The target is a protein of the S-Ena type endospore appendage, a fibre found on the spores of Bacillaceae.

Target sequence: MTKLVNHNKCSCNYHKTGPKKQDCFIKDEICGNFTMNCGCKDDVWTSPSFPVSGSITVFYESGCAGTLLVNIFSGINKIDTLMIPLACEGKNGNSKSITLKNFNRLEICCLGNCHDKCKACIGRFCLNINYRCM

Starting minibinder, 90 residues: GPRIRIDYLRIKREVSPRDDDGNPIRMPIDIEARRDKGGKTNYHVTVSIYDADGELLRSVEFSFSIKSSRSISVADVQELADALAREFLR

The predicted pose of the binder on its target:
């Protein structure tokens, strides 16, 4: 039984390399606009793979909802909500930002009635997220 | 039309694979997608890939059409960025 012990102690360890894994990191800045029909809600972003961590900024430029809701999910769990009030007439709009871990879905809710002057909630979003590669 | 419409989307990606010494290698990727205002449901996409020194390695432009009842998906553009990153990590 001498082989096993000596083999484990010798420098024949092609496996003595610790986990020299090729780690890969991705940093994404994702920015876009959105136009959401009044009375509707839908996802503006879902992660194509696994949950991410980072910052979310949403700008509510104009719209039919007195408060724009941005629901933030981790799987089926809503882990936070941004509440962005409609700006006063003549102002540029309002924004909210939050930094979170482990989220994978953003839902925008434009819950207001359509009327002659306004058919949609309009705004922009930016994500600054980072995660490991596959 | 769709319930939510995205007319402009930009992904600025930094992919940081590690070399044999464990140091990150920076490789920026810039993807920009813009909906045409000419009444068609076309998106124009530009992709720019840079080296660690900030020099442009590759630039690609293309367009695609989708049904008027749909909008570009952020996830689809992220998957494009993933596919590009995999090509350069190989």
């Amino acid at each position: 039984m001498t082989k096993l012990v000596n083999h484990n102690k010798c420098s024949c360890n092609y496996h003595k390399t610790g986990p020299k894994k090729q780690d890969c990191f991705i940093k994404d800045e994702i920015c876009g606009n959105f136009t959401m029909n009044c009375g509707c809600k839908d996802d503006v972003w879902t992660s194509p793979s696994f949950p991410v961590s980072g910052s979310i900024t949403v700008f509510y430029e104009s719209g039919c909802a007195g408060t724009l809701l941005v629901n933030i999910f981790s799987g089926i769990n809503k882990i936070d909500t941004l509440m962005i009030p409609l700006a006063c007439e003549g102002k540029n709009g309002n924004s909210k930002s939050i930094t979170l871990k482990n989220f994978n879905r953003l839902e925008i809710c434009c819950l207001g009635n359509c009327h002659d002057k306004c058919k949609a909630c309009i705004g922009r979003f930016c994500l600054n997220i980072n995660y490991r590669c596959m | 039309g769709p319930r939510i419409r995205i007319d402009y989307l930009r992904i600025k990606r930094e992919v940081s694979p590690r070399d044999d010494d464990g140091n990150p290698i920076r490789m920026p990727i810039d993807i920009e997608a813009r909906r045409d205002k000419g009444g068609k449901t076309n998106y124009h996409v530009t992709v720019s890939i840079y080296d660690a020194d900030g020099e442009l390695l590759r630039s690609v432009e293309f367009s695609f059409s989708i049904k008027s009842s749909r909008s570009i998906s952020v996830a689809d553009v992220q998957e494009l960025a993933d596919a590009l990153a995999r090509e350069f990590l190989r």

The site lay mainly along the target's strand residues Phe25 to Asn37, with Asp42, Val44, Trp45, Phe125 and Tyr131 nearby. The binder's N-terminal loop and first strand ran antiparallel to this stretch, paired through backbone hydrogen bonds, while its helix approached Ile30 and Trp45 of the target.

All structures and effects on binding described here were computed, and none was measured in an experiment. Each variant carried one binder substitution and was compared with the parent, the best design up to that point.

## Variant 1: Glu14→Tyr

With Glu14→Tyr, in the binder's first strand, predicted binding stayed about the same. Glutamate had made a backbone hydrogen bond with the target's Lys27. Tyrosine kept it and also laid its ring against the target's Lys27 and Glu29. The added contact brought no clear benefit, and the parent was retained.

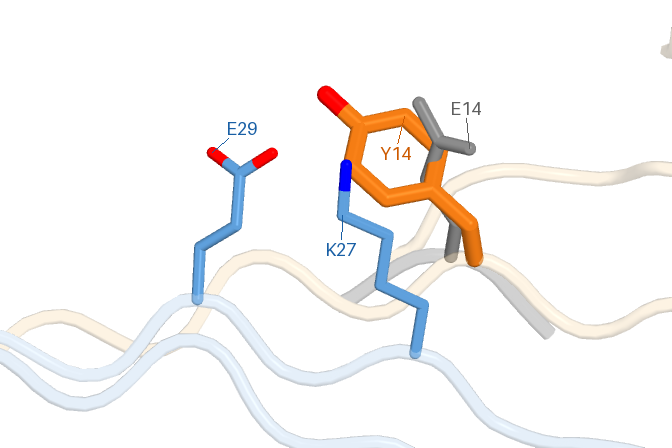
Glu14→Tyr beside the target's Lys27 and Glu29, with the old side chain gray, the new one orange and target residues blue. The close-ups each come from a single predicted structure, whose polar contacts are dashed; some don't hold up in repeat predictions, and the text doesn't count them.

## Variant 2: Glu14→Ala

Glu14→Ala weakened the modelled interaction and was dropped. The backbone bond to the target's Lys27 survived, so the local contacts did not explain the result, although the binder's helix lost its packing against target Pro48. Since both glutamate and tyrosine did better, a larger side chain may support this strand better than alanine.

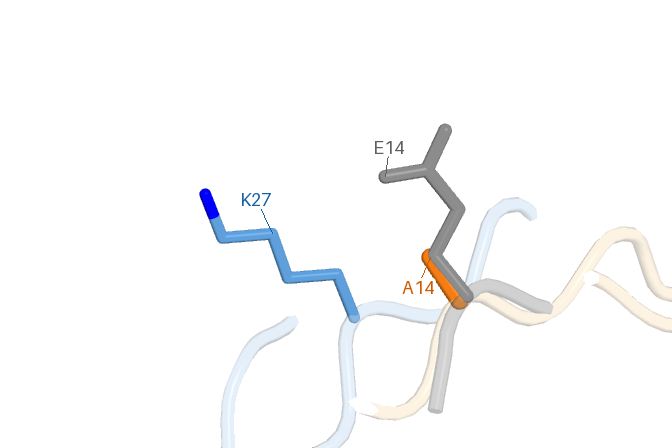
Glu14→Ala beside the target's Lys27.

## Variant 3: Ile4→Leu

The Ile4→Leu variant, altered in the N-terminal loop, was predicted to bind more tightly. Isoleucine had packed against the target's Phe34, Met36, Asp42 and Val44, whereas leucine settled against just Met36 and Asp42. Elsewhere, the binder's Leu9 and Val74 reached target Phe125, and its Lys12 met target Glu29, while the Pro48 contacts were lost. Moving the branch point one carbon from the backbone may have let the loop and strand seat better. This variant became the parent.

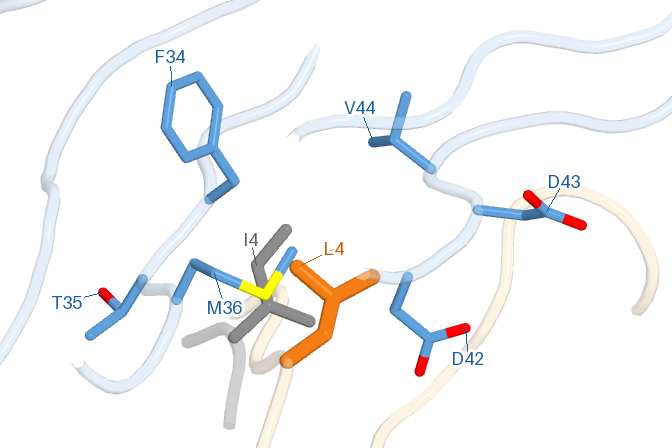
Ile4→Leu among the target's Phe34, Thr35, Met36, Asp42, Asp43 and Val44.

## Variant 4: Ile6→Lys

Ile6→Lys, further along the same loop, was predicted to destabilize the complex severely. Isoleucine had rested on the target's Phe125. Lysine instead lay against target Val44 and hydrogen-bonded to its backbone, and the binder's Leu9 and Val74 also left Phe125. A charge was probably a poor match for these nonpolar surroundings, so Ile6 stayed.

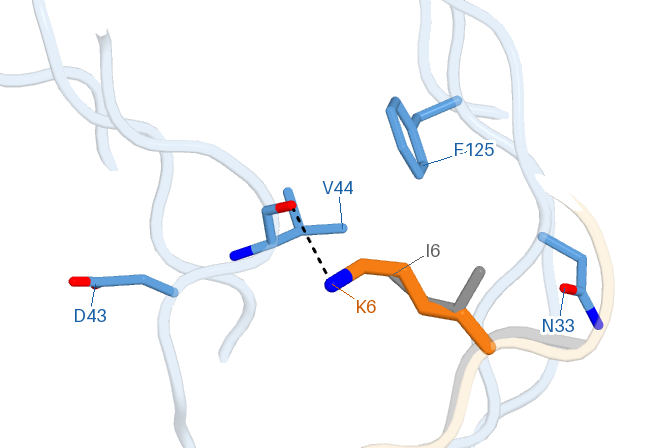
Ile6→Lys near the target's Asn33, Asp43, Val44 and Phe125.

## Variant 5: Arg58→Ile

Arg58→Ile, in the binder's fourth strand, made no appreciable difference to the modelled interaction. Neither side chain held a lasting contact with the target, which probably explains why exchanging a charge for a hydrocarbon mattered so little. The substitution was not kept.

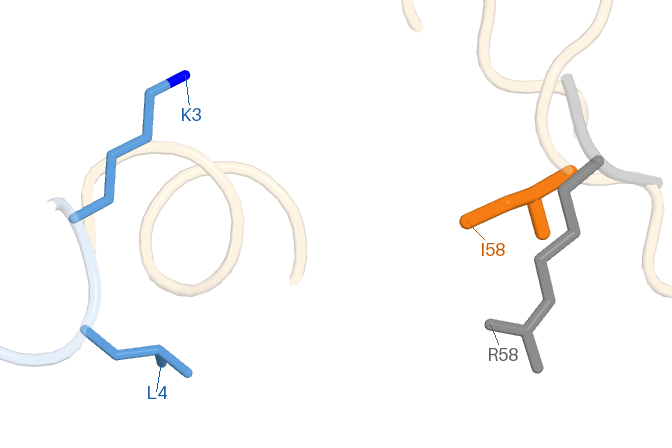
Arg58→Ile with the target's Lys3 and Leu4.

## Variant 6: Ile6→Ser

The modelled interaction got weaker with Ile6→Ser, and the parent stood. Serine gave up the packing on target Phe125 and formed a hydrogen bond to the backbone of target Asn33. As with lysine, a new polar bond did not make up for removing isoleucine, which suggested that this position suits nonpolar bulk.

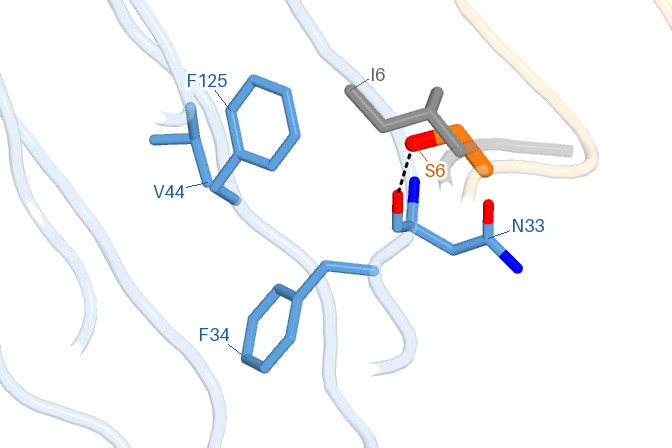
Ile6→Ser near the target's Asn33, Phe34, Val44 and Phe125.

## Variant 7: Gln78→Glu

In the binder's helix, Gln78→Glu was expected to hurt binding. Glutamine had packed on the target's Ile30 and hydrogen-bonded to its Trp45. Glutamate lost both interactions and placed a negative charge close to target Asp28. The two side chains are nearly the same shape, so charge repulsion and the missing amide were the likely causes. Glutamine was retained.

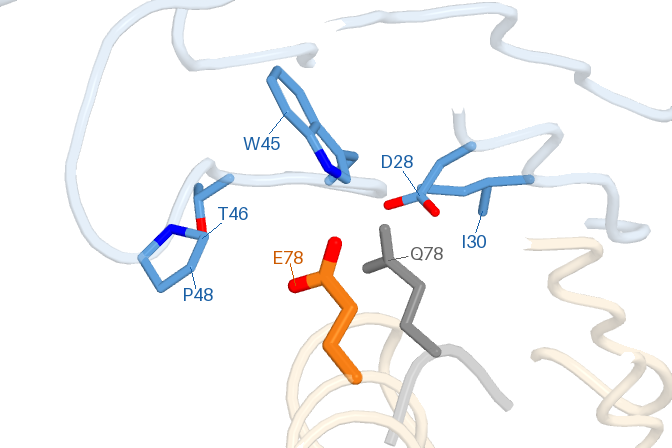
Gln78→Glu near the target's Asp28, Ile30, Trp45, Thr46 and Pro48.

## Variant 8: Arg58→Phe

Arg58→Phe left predicted binding essentially unchanged and was not adopted. Like arginine and isoleucine, the aromatic ring found no stable partner on the target. The binder's helix regained contact with target Pro48, to no evident advantage. Position 58 appeared to lie outside the working interface.

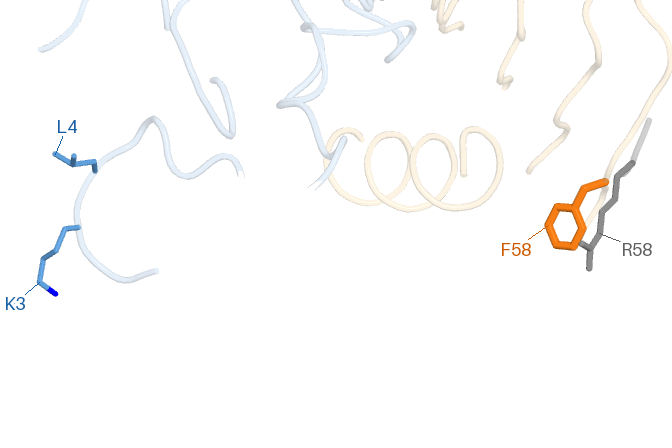
Arg58→Phe with the target's Lys3 and Leu4.

## Variant 9: Lys12→Met

Lys12→Met, in the first strand, gave a variant predicted to bind more weakly. Methionine preserved the backbone hydrogen bond with the target's Glu29 but no longer packed against that residue. It is nearly as long as lysine but uncharged, so a positive charge beside this glutamate probably mattered. Lysine stayed.

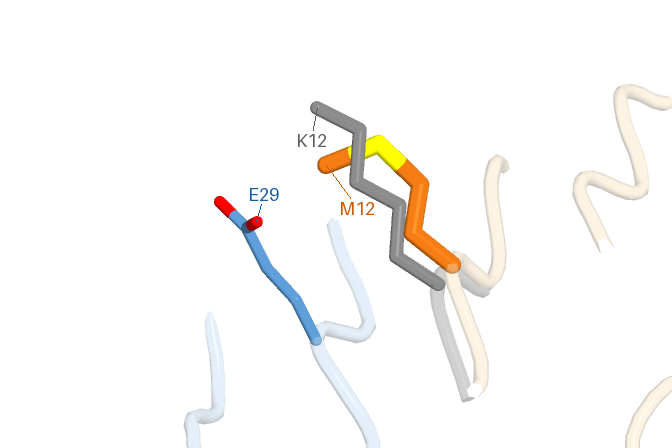
Lys12→Met opposite the target's Glu29.

## Variant 10: Leu4→Asn

Leu4→Asn was predicted to destabilize the complex and was discarded. Asparagine still touched the target's Met36, exchanged Asp42 for Phe34, and hydrogen-bonded to the backbone of Thr35. Meanwhile, the binder's Ile6 and Leu9 came away from target Phe125. An amide is costly to strip of water, and it probably suited this largely nonpolar patch less well than leucine.

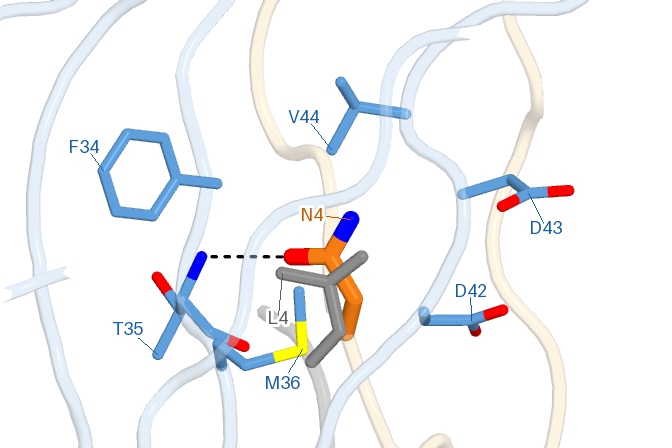
Leu4→Asn among the target's Phe34, Thr35, Met36, Asp42, Asp43 and Val44.

## Variant 11: Arg5→Val

With Arg5→Val, in the N-terminal loop, the modelled interaction got stronger. Valine kept the backbone hydrogen bond with the target's Thr35 but lost arginine's packing against it. Nearby, the binder's Pro2 gained a hydrogen bond to target Asn37, and its Arg3 gained one to the backbone of target Lys41. Further along, binder Val15 met target Ile26.

Some contacts disappeared, including binder Ile6 on target Phe125 and the side-chain bond from binder Asp7 to target Asn33. Valine branches next to the backbone and favors an extended chain, so it may have helped by holding the loop in a shape suited to pairing. The variant became the parent, now carrying Leu4 and Val5.

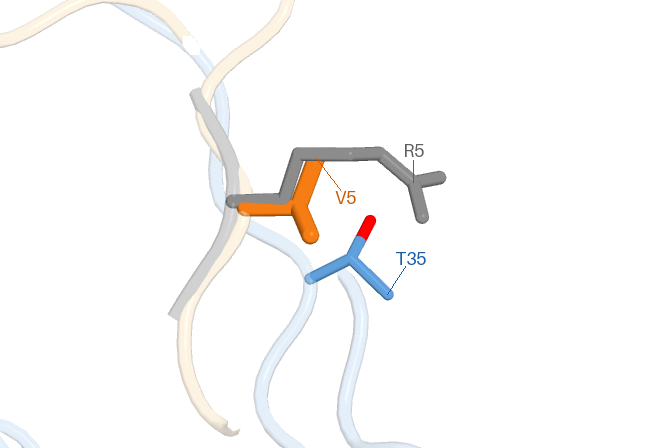
Arg5→Val beside the target's Thr35.

## Variant 12: Leu9→Val

Shortening a first-strand side chain by Leu9→Val was expected to hurt binding. Leucine had packed on the target's Phe125, while valine only grazed its Ile30, Cys31 and Gly32. Valine was apparently too short to reach the ring, whatever its liking for strands, and leucine was kept.

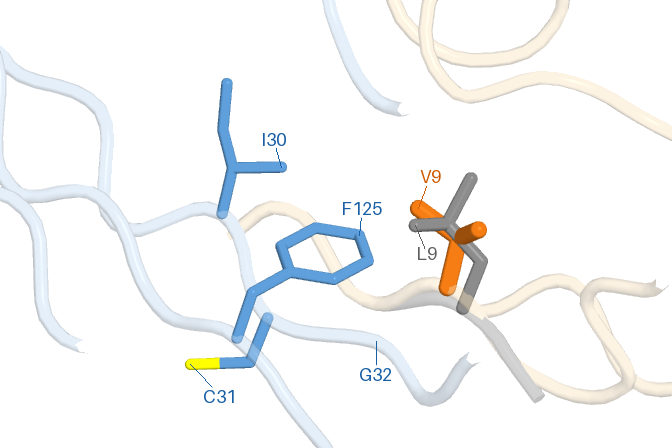
Leu9→Val near the target's Ile30, Cys31, Gly32 and Phe125.

## Variant 13: Arg10→Gln

The Arg10→Gln variant was predicted to bind about as well as the parent, which remained in place. Both residues made the same backbone hydrogen bond with the target's Cys31. This strand position seemed to contribute through its main chain, with little need for the positive charge.

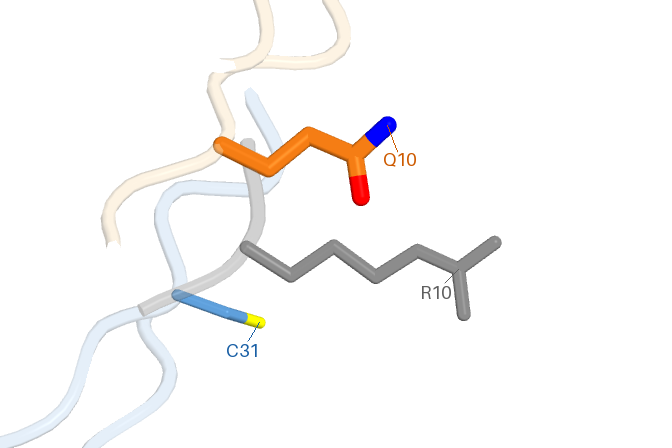
Arg10→Gln opposite the target's Cys31.

## Variant 14: Ser16→Tyr

At the end of the first strand, Ser16→Tyr made the modelled interaction much weaker. Serine had formed a backbone hydrogen bond with the target's Phe25. Tyrosine packed against Phe25, but the bond was gone. The bulky ring may have pried this end of the paired strands apart, and the substitution was rejected.

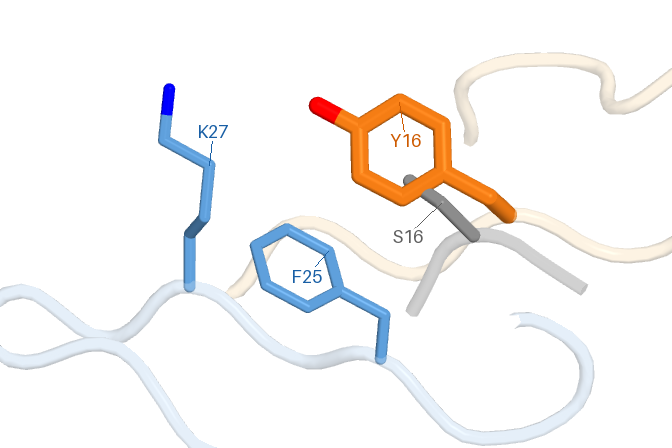
Ser16→Tyr near the target's Phe25 and Lys27.

## Variant 15: Arg3→Leu

Arg3→Leu, near the binder's N-terminus, was expected to hurt binding greatly. Leucine preserved the backbone bond with target Asn37 and the packing on target Cys40. However, it lost arginine's salt bridge and packing with target Asp42, along with the hydrogen bond to the backbone of target Lys41. Arginine's charged tip probably anchored this end of the binder, and it was retained.

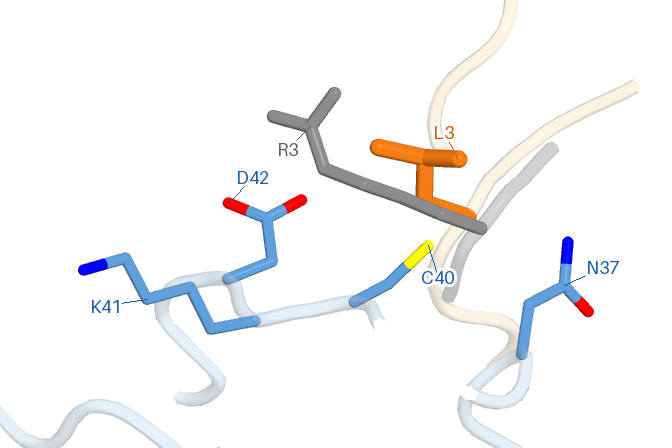
Arg3→Leu near the target's Asn37, Cys40, Lys41 and Asp42.

## Variant 16: Arg13→Tyr

Predicted binding fell sharply with Arg13→Tyr, in the first strand. Arginine had packed on the target's Ile26 and Asp28, formed a salt bridge with Asp28 and hydrogen-bonded to Tyr131. Tyrosine kept only the Ile26 contact, and the binder shifted on the target. The arginine's polar network likely helped fix the binder's position, so the parent was kept.

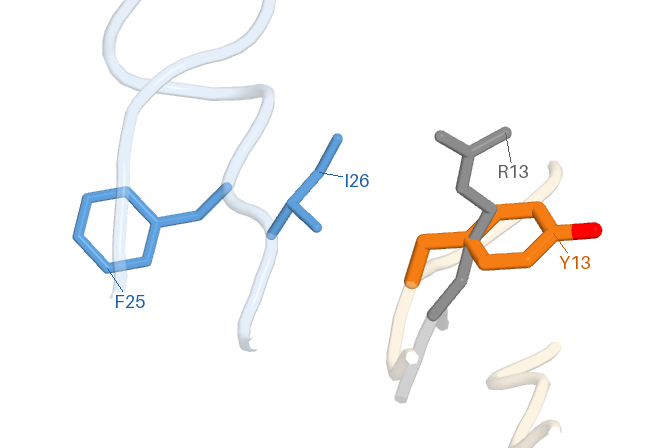
Arg13→Tyr near the target's Phe25 and Ile26, with the old binder laid onto the new pose.

## Variant 17: Pro2→Gln

Pro2→Gln was predicted to destabilize the complex strongly and was not carried forward. The backbone hydrogen bond to the target's Asn37 persisted, so the contacts did not account for the result. One possibility is that proline's ring restrained the start of the loop, which glutamine left more mobile.

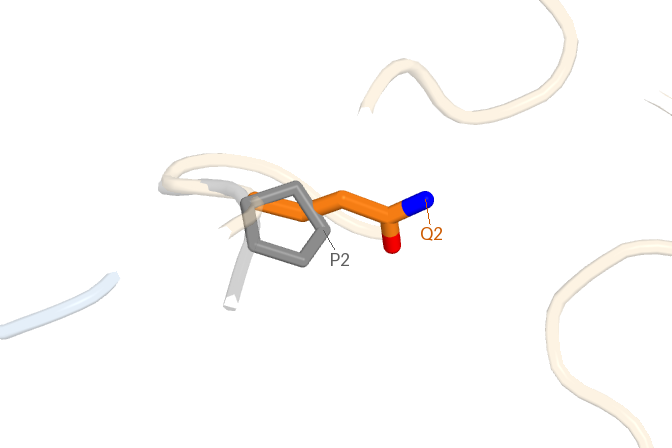
Pro2→Gln, with no target residue close enough to be drawn.

## Variant 18: Gln78→Lys

The Gln78→Lys variant was predicted to bind far more weakly. Lysine lost the hydrogen bond to the target's Trp45 and merely brushed its Tyr131, forming no salt bridge with Asp28. Both charges had now fared worse than glutamine and both had lost the Trp45 bond, suggesting that the neutral amide was what suited this spot. Glutamine stayed.

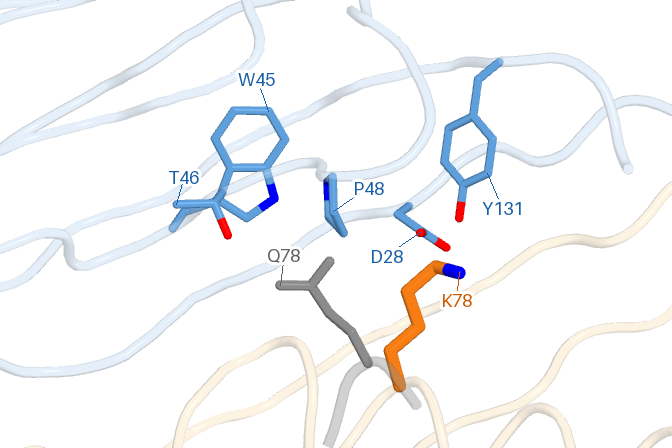
Gln78→Lys near the target's Asp28, Trp45, Thr46, Pro48 and Tyr131.

## Variant 19: Leu4→Met

Leu4→Met greatly weakened the modelled interaction and was dropped. In this parent, leucine packed on the target's Met36, Asp42 and Val44. Methionine exchanged Asp42 for Phe34, and the neighboring binder Arg3 also stopped packing on Asp42. Since isoleucine, asparagine and methionine all trailed leucine, the position probably required a particular shape as well as nonpolar character.

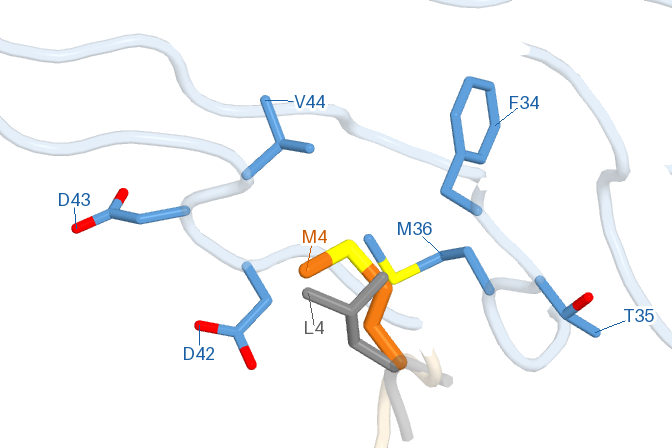
Leu4→Met among the target's Phe34, Thr35, Met36, Asp42, Asp43 and Val44.

## The final design and what the target favors

The best design was variant 11, which combined Ile4→Leu and Arg5→Val. It was predicted to bind far more tightly than the starting design, and its interface was modelled with confidence.

Final sequence: GPRLVIDYLRIKREVSPRDDDGNPIRMPIDIEARRDKGGKTNYHVTVSIYDADGELLRSVEFSFSIKSSRSISVADVQELADALAREFLR

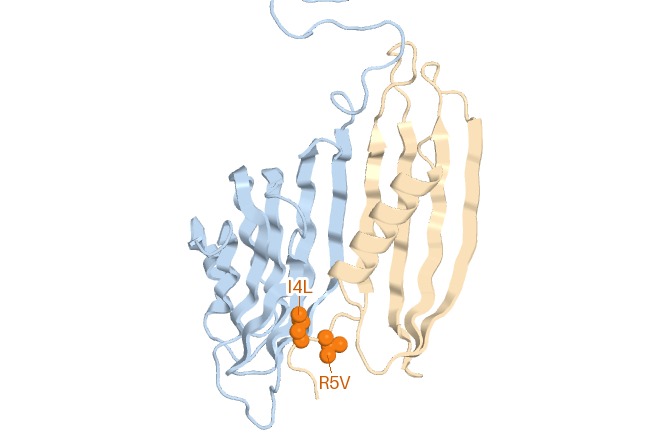
The final complex, with the target pale blue, the binder pale orange and the side chains that differ from the start shown as orange spheres.

The predictions favored a binder that paired its backbone with the target from Phe25 to Asn37 and had a well-fitted N-terminal loop. In that loop, they favored proline at position 2, arginine at 3 to engage target Asp42, leucine at 4 against target Met36 and Val44, and valine at 5. Isoleucine at 6 did better than polar replacements, although its contact with target Phe125 was absent from the final model.

Along the strand, the preferred residues were leucine at 9, long enough to reach target Phe125, and lysine at 12 and arginine at 13, which formed salt bridges with target Glu29 and Asp28 respectively. The small serine at 16 preserved the backbone pairing. In the helix, a neutral glutamine at 78 supplied the hydrogen bond to target Trp45. Positions 10 and 58 tolerated the substitutions tried, and 14 accepted tyrosine but did worse with alanine.

The predictions argued against removing the positive charges that faced the target's acidic residues, introducing a charge at 6 or 78, shortening the side chain at 9, or placing a bulky ring at 16. New contacts alone were a poor guide, since several variants gained packing or hydrogen bonds and were still predicted to bind more weakly.